An arginine on one of the helices of methylmalonyl-CoA/ethylmalonyl-CoA epimerase marks out this binding site. It sits beside a lysine, making a positively charged patch near threonines, a glycine-rich loop and some hydrophobic surface. The binder is a 76-residue miniprotein that meets the site with two helices and nearby loops.

The target: MSGTALLRLHHVGYAVKTIEPMAEAYVQRYGYELSTGIIHDQLQTAFVQFLKLAEDSAYLEFVAPDGQGSTLTTAARKSGGLNHLCYTVGPLEETIAALGEGGMRLISEPKAAVAFNGRRICWLVGDDPLPIELVERRNDNDRCEPGL

The starting binder: HIPTKAELREEARENAQDLKDALRRYKAEGRSIPELLRMAPYPLGVSSVTQESDDVFTAIYESGGYTFTFTLDLNQ

In silico complex, binder last:
């Protein structure tokens, strides 16, 4: 039994140049509901907005550069698109260590995230096609609803 | 369309400018340059980046079988 046994997919991150027109298109085209307004996460140099289909358990997160010097500028300019996967986890440090034994590498220290009401997030990479974000659950039933 | 070497170089130059801008922002905000360098390959597309001095970095972009190298001087 390991701490990584309790990973739950939280969202797919989708890089765009500007959130509002794409979010509006997804609402009209696919029936998404806006789960949040646009949130400015300065520490991640990003504007973010969460969307979800009513029957889905996971969110779609649009991310866009927040201005000059954003780390998202290149991704948003060229192709946009799939940017990362995010999982919620119970014990954050234990999960980081377990994933590290599996070849993943922590690329940012755990930090409080505006979009998650101060829950800690961190980023890991490895031979996966996309970076992995972890969001720390506050308890076993915490779904890490964005903004709450 | 298959991009030419010149087109790939220009793309790499644009990416290098994005990285330079991010480095300037992190420095101006007092944020960790080592953390930015660890993450940079993923959102900023650099193949490798080496810090030569406080304000000078070497960025390498591998694309289409070519290697493009840029010196990023934050004071220029």
């Amino acid at each position: 039994m390991s701490g990584t046994a309790l990973l739950r997919l939280h969202h797919v991150g989708y890089a765009v140049k500007t959130i509002e027109p794409m979010a509006e298109a997804y609402v009209q085209r696919y029936g998404y509901e806006l789960s949040t307004g646009i949130i400015h996460d300065q520490l991640q140099t990003a504007f973010v907005q969460f969307l979800k289909l009513a029957e889905d358990s996971a969110y779609l997160e649009f991310v866009a550069p927040d201005g000059q010097g954003s780390t998202l500028t290149t991704a948003a300019r060229k192709s946009g698109g799939l940017n990362h996967l995010c999982y919620t986890v119970g014990p954050l440090e234990e999960t980081i260590a377990a994933l590290g034994e599996g070849g993943m590498r922590l690329i940012s220290e755990p930090k409080a995230a505006v979009a998650f009401n101060g829950r800690r997030i961190c980023w890991l990479v490895g031979d996966d096609p996309l970076p992995i974000e972890l969001v720390e659950r506050r308890n076993d039933n915490d779904r890490c609803e964005p903004g709450l | 369309h298959i991009p030419t070497k010149a087109e790939l170089r220009e793309e790499a130059r644009e990416n290098a400018q994005d990285l330079k801008d991010a480095l300037r922002r992190y420095k101006a905000e007092g944020r960790s340059i080592p953390e930015l360098l660890r993450m940079a390959p993923y959102p900023l597309g650099v193949s490798s980046v080496t810090q030569e001095s406080d304000d000078v970095f070497t960025a390498i972009y591998e694309s289409g079988g070519y290697t493009f190298t840029f010196t990023l001087d934050l004071n220029q």

All structures and outcomes here come from computation, and none has been measured. Each candidate makes one substitution in the reference, the best binder so far, and is compared with it.

## Glu14→Asp

Glu14, on the binder's first helix, forms a salt bridge with the target's Arg77. What happens if it keeps its charge but becomes one carbon shorter?

Prediction: The candidate ranks far lower and is set aside. Asp14 still pairs with Arg77 and adds contact with the target's Thr74, including a backbone hydrogen bond, but the binder adopts a different pose. The loss may reflect that rearrangement more than any single contact.

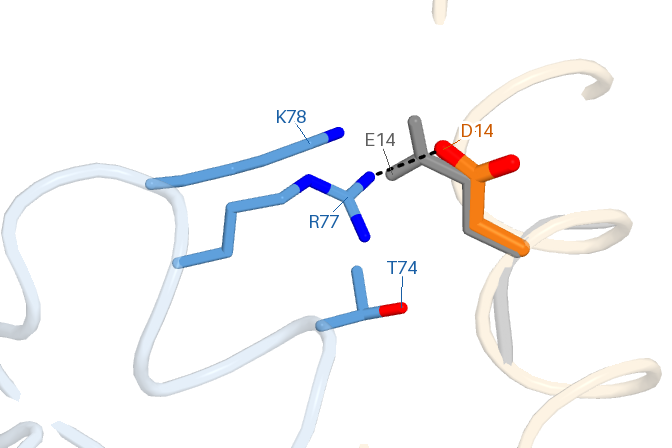
Glu14→Asp near the target's Thr74, Arg77 and Lys78, with the old binder laid onto the new pose, the old side chain gray, the new one orange and target residues blue. Dashes in these pictures mark polar contacts in a single prediction; a bond that most other predictions lack is treated as absent in the text.

## Glu35→Asp

On the binder's second helix, Glu35 rests against the target's Ser108 and forms a salt bridge with its Lys111. How does the same shortening play out here?

Prediction: It is harmless, with no gain to carry forward. Asp35 loses the salt bridge and only grazes the target's Ile107 and Ser108, which suggests that the pairing with Lys111 contributes little.

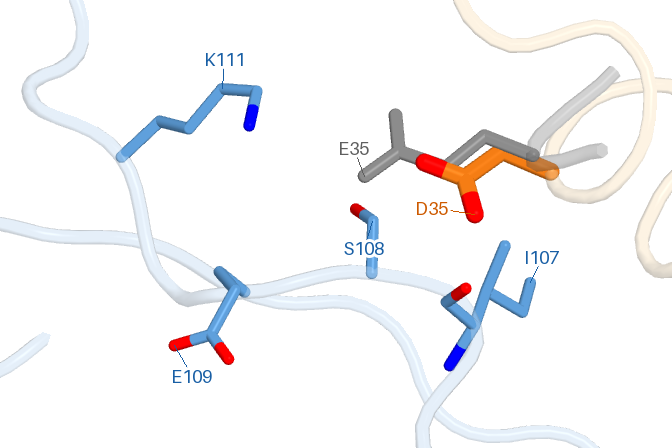
Glu35→Asp beside the target's Ile107, Ser108, Glu109 and Lys111.

## Asn15→Asp

Asn15, on the binder's first helix, hydrogen-bonds to the target's Arg77. What does an acid of nearly the same shape do in its place?

Prediction: This candidate ranks higher and becomes the reference. Asp15 forms salt bridges with the target's Arg77 and Lys78 and lies against its Thr74. Elsewhere, the binder's Pro43 gains a backbone hydrogen bond with the target's Ala75. The likely benefit is charge matching: a carboxylate can attract both basic neighbors, where the neutral amide offered only hydrogen bonding.

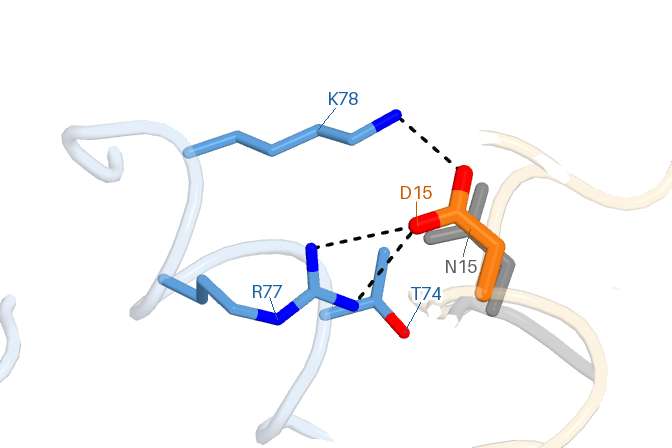
Asn15→Asp with the target's Thr74, Arg77 and Lys78.

## Arg25→Gln

Farther along the binder's first helix, Arg25 lies against the target's Thr45 and Gly69, forms a salt bridge with Asp66 and hydrogen-bonds to the backbone of Gln68. Can a neutral, polar glutamine stand in?

Prediction: The result is a large loss, so Arg25 stays. Gln25 retains only the contact with Gly69. Shorter and uncharged, it apparently cannot reproduce the arginine's hold on this target loop.

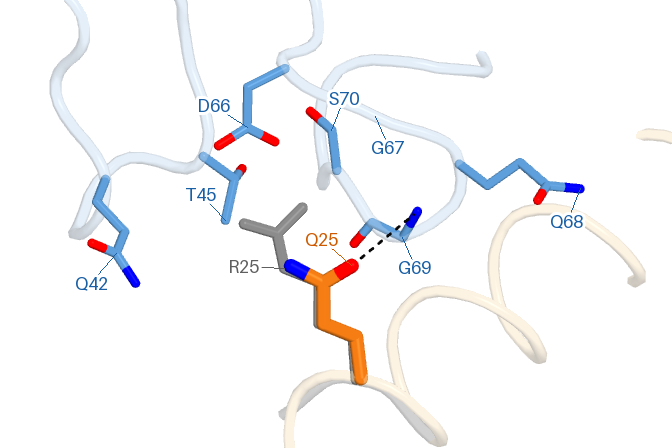
Arg25→Gln beside the target's Thr45 and its loop from Asp66 to Ser70.

## Glu35→Arg

In the current reference, the binder's Glu35 touches the target's Ile107 and Ser108 and pairs with its Lys111. What does reversing the charge do?

Prediction: The reversal is harmful and is dropped. Arg35 finds a salt bridge with the target's Glu109 but also presses against the positively charged Lys111. Other contacts shift, with the binder's Tyr42 gaining some while its Asp15, Tyr26 and Met39 lose some. Since aspartate gives up the Lys111 bridge at no cost, repulsion and these shifts are likelier causes than the missing bridge.

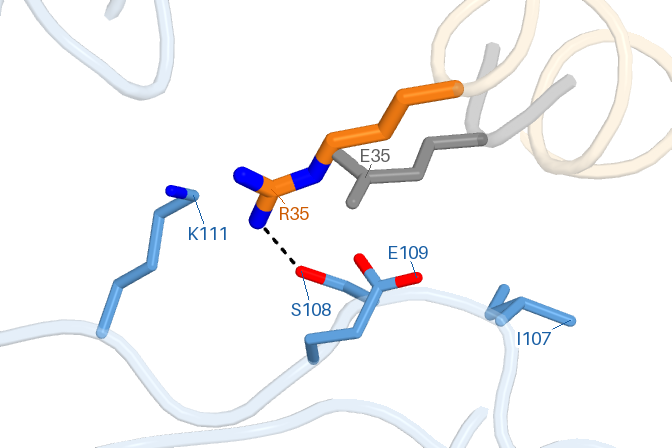
Glu35→Arg among the target's Ile107, Ser108, Glu109 and Lys111.

## Glu35→Val

Valine would leave this binder position with no charge to offer the target's Lys111, and less length to lay along Ile107 and Ser108. How does it compare with glutamate?

Prediction: The two rank about the same, and Glu35 remains. Val35 touches only Ser108. Taken together, the variants suggest that this position can do without a salt bridge but is a poor home for a long, positive side chain.

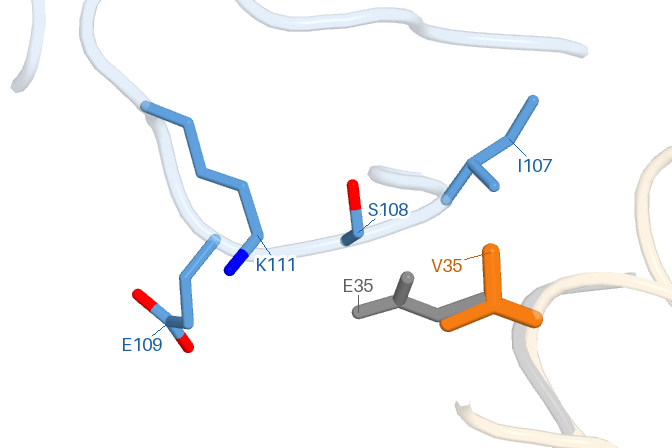
Glu35→Val near the target's Ile107, Ser108, Glu109 and Lys111.

## Arg25→Leu

The binder's Arg25 combines packing on the target's Thr45 and Gly69 with polar bonds to Asp66 and Gln68. What does a purely hydrophobic side chain achieve here?

Prediction: Leucine ranks lower and is not kept. It touches Gly69 alone, and the binder's Asp15, Tyr26 and Pro43 also lose contacts. Leucine has no way to make a salt bridge or donate a side-chain hydrogen bond, which probably accounts for the loss.

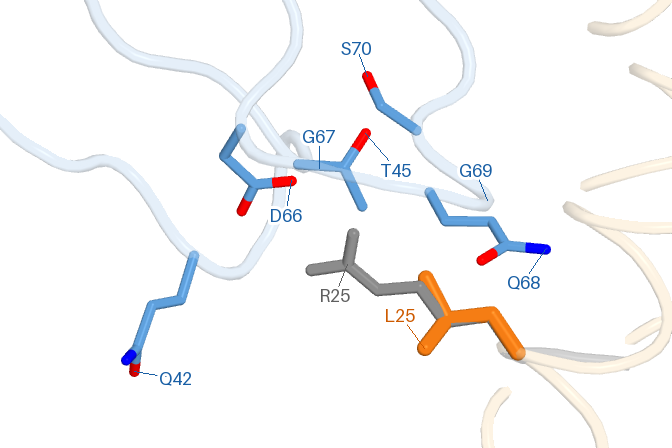
Arg25→Leu facing the target's Thr45, Asp66, Gln68 and Gly69.

## Arg25→Lys

Lysine preserves the positive charge and most of the length with which the binder's Arg25 reaches the target's Asp66 and Gln68. Are the two interchangeable?

Prediction: The swap is a loss, and Arg25 stays. Lys25 lies against the target's Thr45 and Gly69 but makes neither the salt bridge nor the backbone hydrogen bond. The binder's Asp18 also slips off the target's Thr73. All the replacements miss the same polar bonds, pointing to a need for arginine's broad guanidinium group, which can donate hydrogen bonds in several directions.

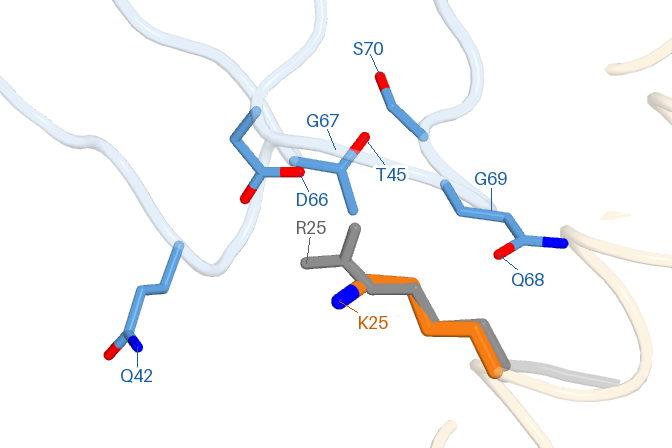
Arg25→Lys with the target's Thr45, Asp66, Gln68 and Gly69.

## Leu44→Phe

Leu44, in a binder loop after the second helix, rests on the target's Thr71. How does a larger, aromatic side chain fare?

Prediction: It brings a gain, and this candidate, carrying Asp15 and Phe44, is the new reference. Phe44 also rests on Thr71, while the binder's Asp15, Tyr26 and Pro43 each give up some contact. The ring may fill the space better, but the contacts alone do not explain the improvement.

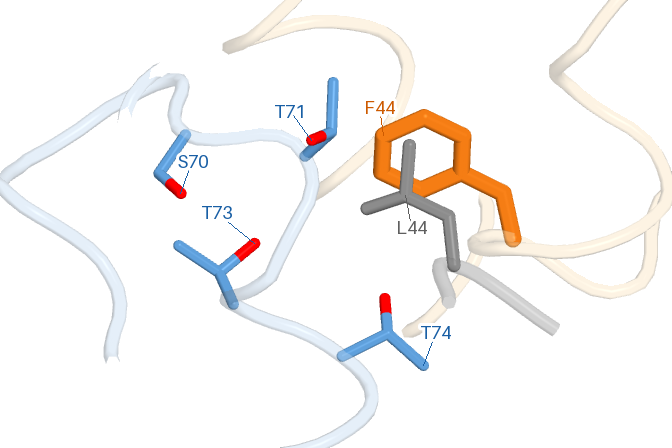
Leu44→Phe near the target's Ser70, Thr71, Thr73 and Thr74.

## Glu14→Leu

The binder's Glu14 now meets the target's Arg77 through both a salt bridge and a backbone hydrogen bond. What if leucine removes the charge?

Prediction: The ranking holds steady, and the reference is unchanged. Leu14 keeps the backbone hydrogen bond without the salt bridge. With the binder's Asp15 and Asp18 already paired with Arg77, another acid may be redundant.

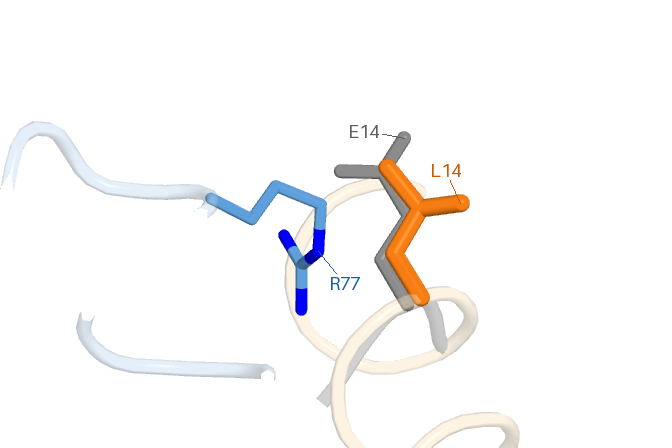
Glu14→Leu next to the target's Arg77.

## Tyr26→Phe

Tyr26, on the binder's first helix, only brushes the target's Thr45 and Thr71 in this reference. Does removing its hydroxyl matter?

Prediction: The substitution is harmless but is not adopted. Phe26 settles against Thr71, and the unchanged ranking suggests that the hydroxyl adds little.

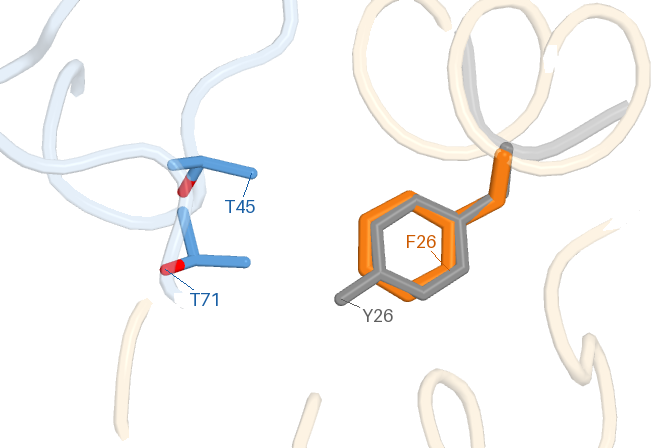
Tyr26→Phe with the target's Thr45 and Thr71.

## Glu14→Lys

Lysine would put a positive charge where the binder's Glu14 pairs with the target's Arg77. How does the interface respond?

Prediction: There is neither gain nor loss, so Glu14 stays. Lys14 lies against Arg77, and the binder's Glu11 leaves the target's Lys78 to pair with Arg77 instead, perhaps compensating. Charge seems unimportant at position 14, which fits the idea that the earlier aspartate suffered from its altered pose.

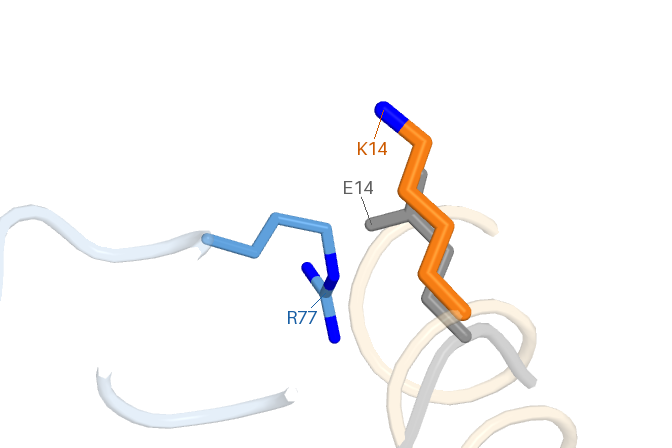
Glu14→Lys alongside the target's Arg77.

## Ala22→Val

Ala22, on the binder's first helix, makes only glancing contact with the target's Gly69. What comes of a bulkier, branched side chain?

Prediction: Valine is harmful, and Ala22 is retained. Val22 presses on the target's Gly69 and Thr71, and the binder's Tyr26 and Tyr42 gain contacts, though its Glu14 loses the backbone hydrogen bond to the target's Arg77. Added contact is no guarantee of a better ranking. One possibility is that valine crowds the loop's polar backbone without offering it a hydrogen bond.

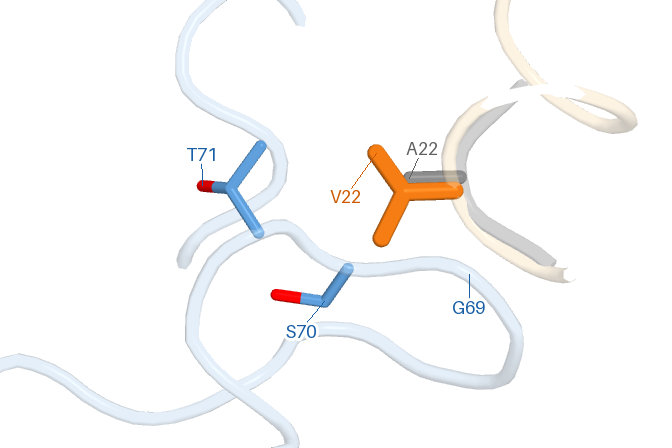
Ala22→Val against the target's Gly69, Ser70 and Thr71.

## Ala22→Thr

Threonine has roughly valine's shape, with a hydroxyl replacing one methyl. How does it do in place of the binder's Ala22, beside the target's Gly69?

Prediction: It ranks level with the reference, which keeps alanine. Thr22 touches Gly69 and hydrogen-bonds to the target backbone at Gly69 and Ser70, while the binder's Asp21 loses contact with the target's Gln68. The hydrogen bonds plausibly offset the cost of bulk, something valine cannot do.

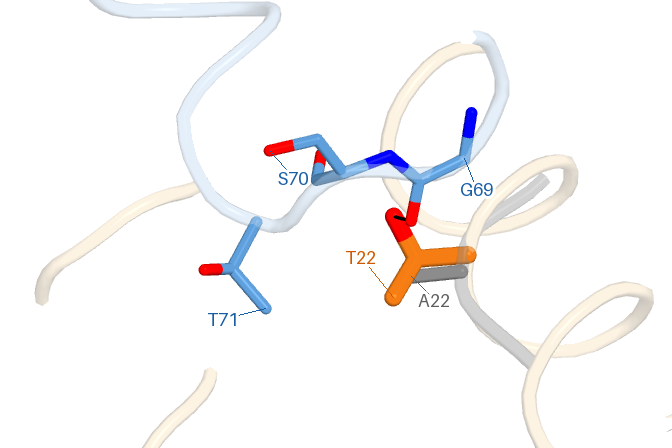
Ala22→Thr by the target's Gly69, Ser70 and Thr71.

## Arg38→Phe

Arg38, on the binder's second helix, hydrogen-bonds to the backbone of the target's Ile107. What is the effect of an aromatic ring here?

Prediction: The effect is neutral, and Arg38 remains. Phe38 lies against the target's Arg105, Ile107 and Val125, and the binder's Asp18 gains a hydrogen bond to the backbone of the target's Thr74. On this partly hydrophobic surface, packing seems a fair trade for arginine's hydrogen bond.

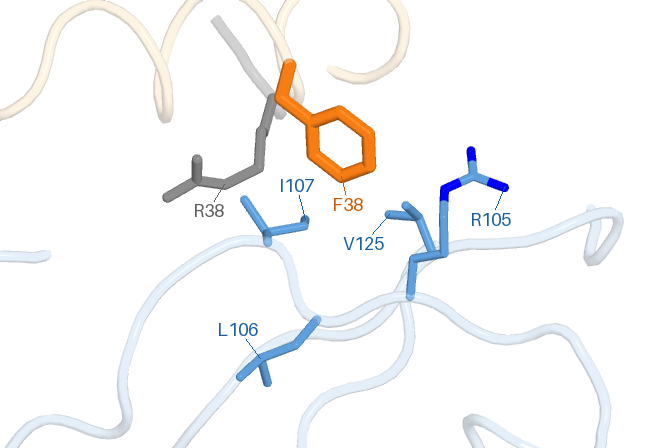
Arg38→Phe among the target's Arg105, Leu106, Ile107 and Val125.

## Arg38→Lys

Lysine keeps the charge of the binder's Arg38 but changes the group that bonds to the target's Ile107 backbone. Does that difference count?

Prediction: The candidate ranks about the same and is not carried forward. Lys38 hydrogen-bonds to the backbone of the target's Leu106 and rests on Ile107, while the binder's Met39 loses contact with the target's Thr71. This position appears to have several workable ways to meet the target.

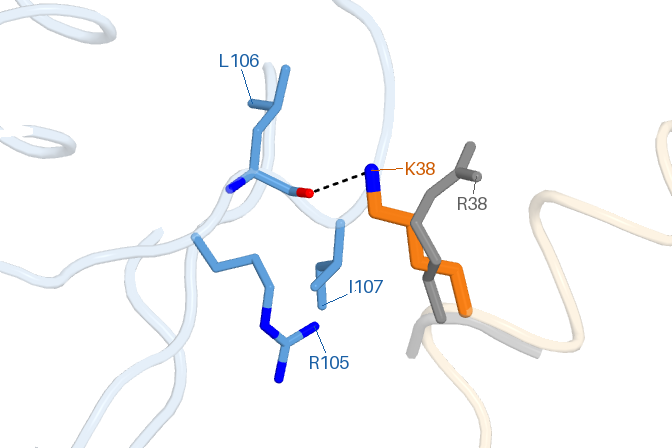
Arg38→Lys near the target's Arg105, Leu106 and Ile107.

## Arg24→Gln

Arg24, on the binder's first helix, has no consistent contact with the target. Does neutralizing it change anything?

Prediction: It is harmless, and the reference stands. Gln24 makes no lasting contact either. Although next to the binder's Arg25 in sequence, it turns to another side of the helix, which probably explains the tolerance.

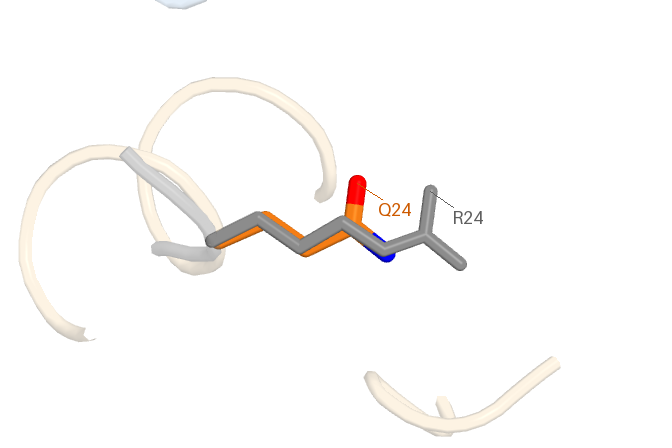
Arg24→Gln, with no target residue close enough to draw.

## Arg31→Gln

In the loop between the binder's helices, Arg31 hydrogen-bonds to the target backbone at Gln42 and Leu43 and lies against Leu43. Can glutamine take over?

Prediction: The ranking is essentially unchanged, so Arg31 is kept. Gln31 holds on to Leu43 without the hydrogen bonds, while the binder's Tyr26 and Tyr42 pick up contacts. Either the lost bonds matter little or those additions make up for them.

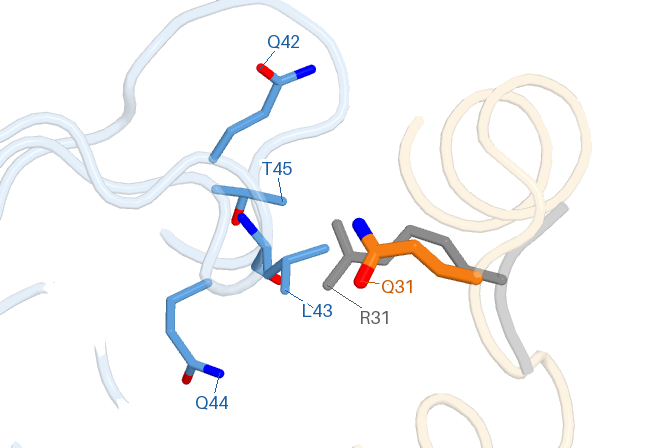
Arg31→Gln beside the target's Gln42, Leu43, Gln44 and Thr45.

## Pro3→Lys

Pro3 sits in a loop near the binder's N-terminus, without any stable target contact. What does a flexible, charged lysine do there?

Prediction: It is neither helpful nor harmful, and Pro3 stays. Lys3 also remains clear of the target. The binder's Glu11 loses its hold on the target's Lys78, and its Met39 comes away from the target's Thr71, with no evident cost.

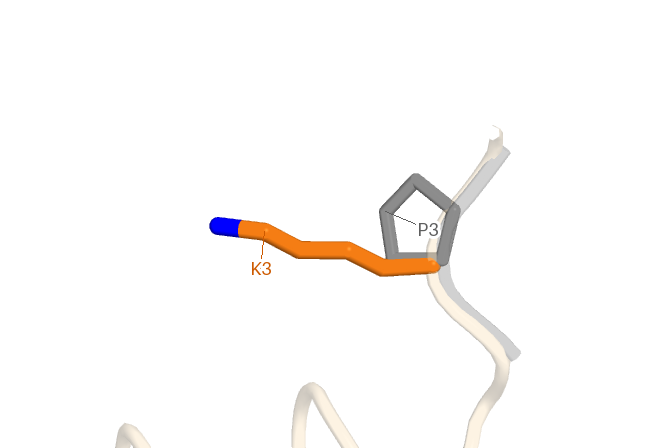
Pro3→Lys, with no target residue near enough to show.

## What this target wants

The best design carries Asn15→Asp and Leu44→Phe. It ranks higher than the starting binder, and its interface is predicted with confidence.

Its sequence: HIPTKAELREEAREDAQDLKDALRRYKAEGRSIPELLRMAPYPFGVSSVTQESDDVFTAIYESGGYTFTFTLDLNQ

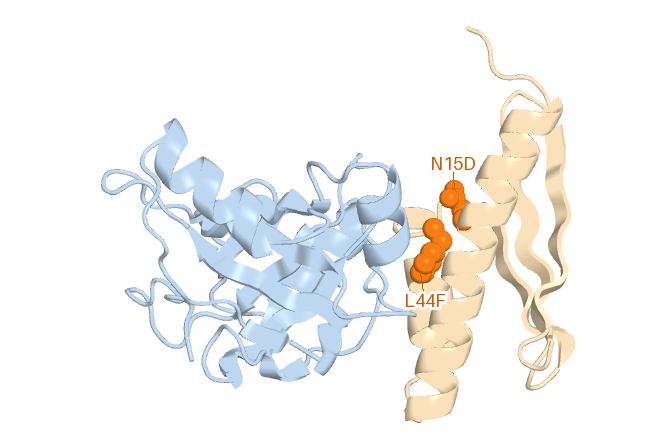
The final complex, with the target pale blue, the binder pale orange and the side chains that differ from the start as orange spheres.

The predictions favor a first helix that matches charges at two places. At binder position 15, aspartate pairs with the target's Arg77 and Lys78, supported by the binder's Glu11 and Asp18, neither of which is varied here. At position 25, arginine engages the target's Asp66 and the Gln68 backbone, and even lysine falls short.

They also favor hydrophobic cover for the target's Thr71, with phenylalanine preferred to leucine at binder position 44. The binder's Met39 and Pro43 share that surface, and its Tyr42 rests on the target's Pro131, though their importance is untested.

Binder positions 3, 24, 26, 31 and 38 tolerate the substitutions tried, and the salt bridges at 14 and 35 appear optional. Position 22, close to the target's glycine-rich loop, suits alanine or a threonine that can bond to the backbone. The changes to avoid, by these predictions, are replacing the binder's Arg25, putting valine at 22, placing arginine at 35 beside the target's Lys111, and shortening Glu14 to aspartate, which comes with a different pose.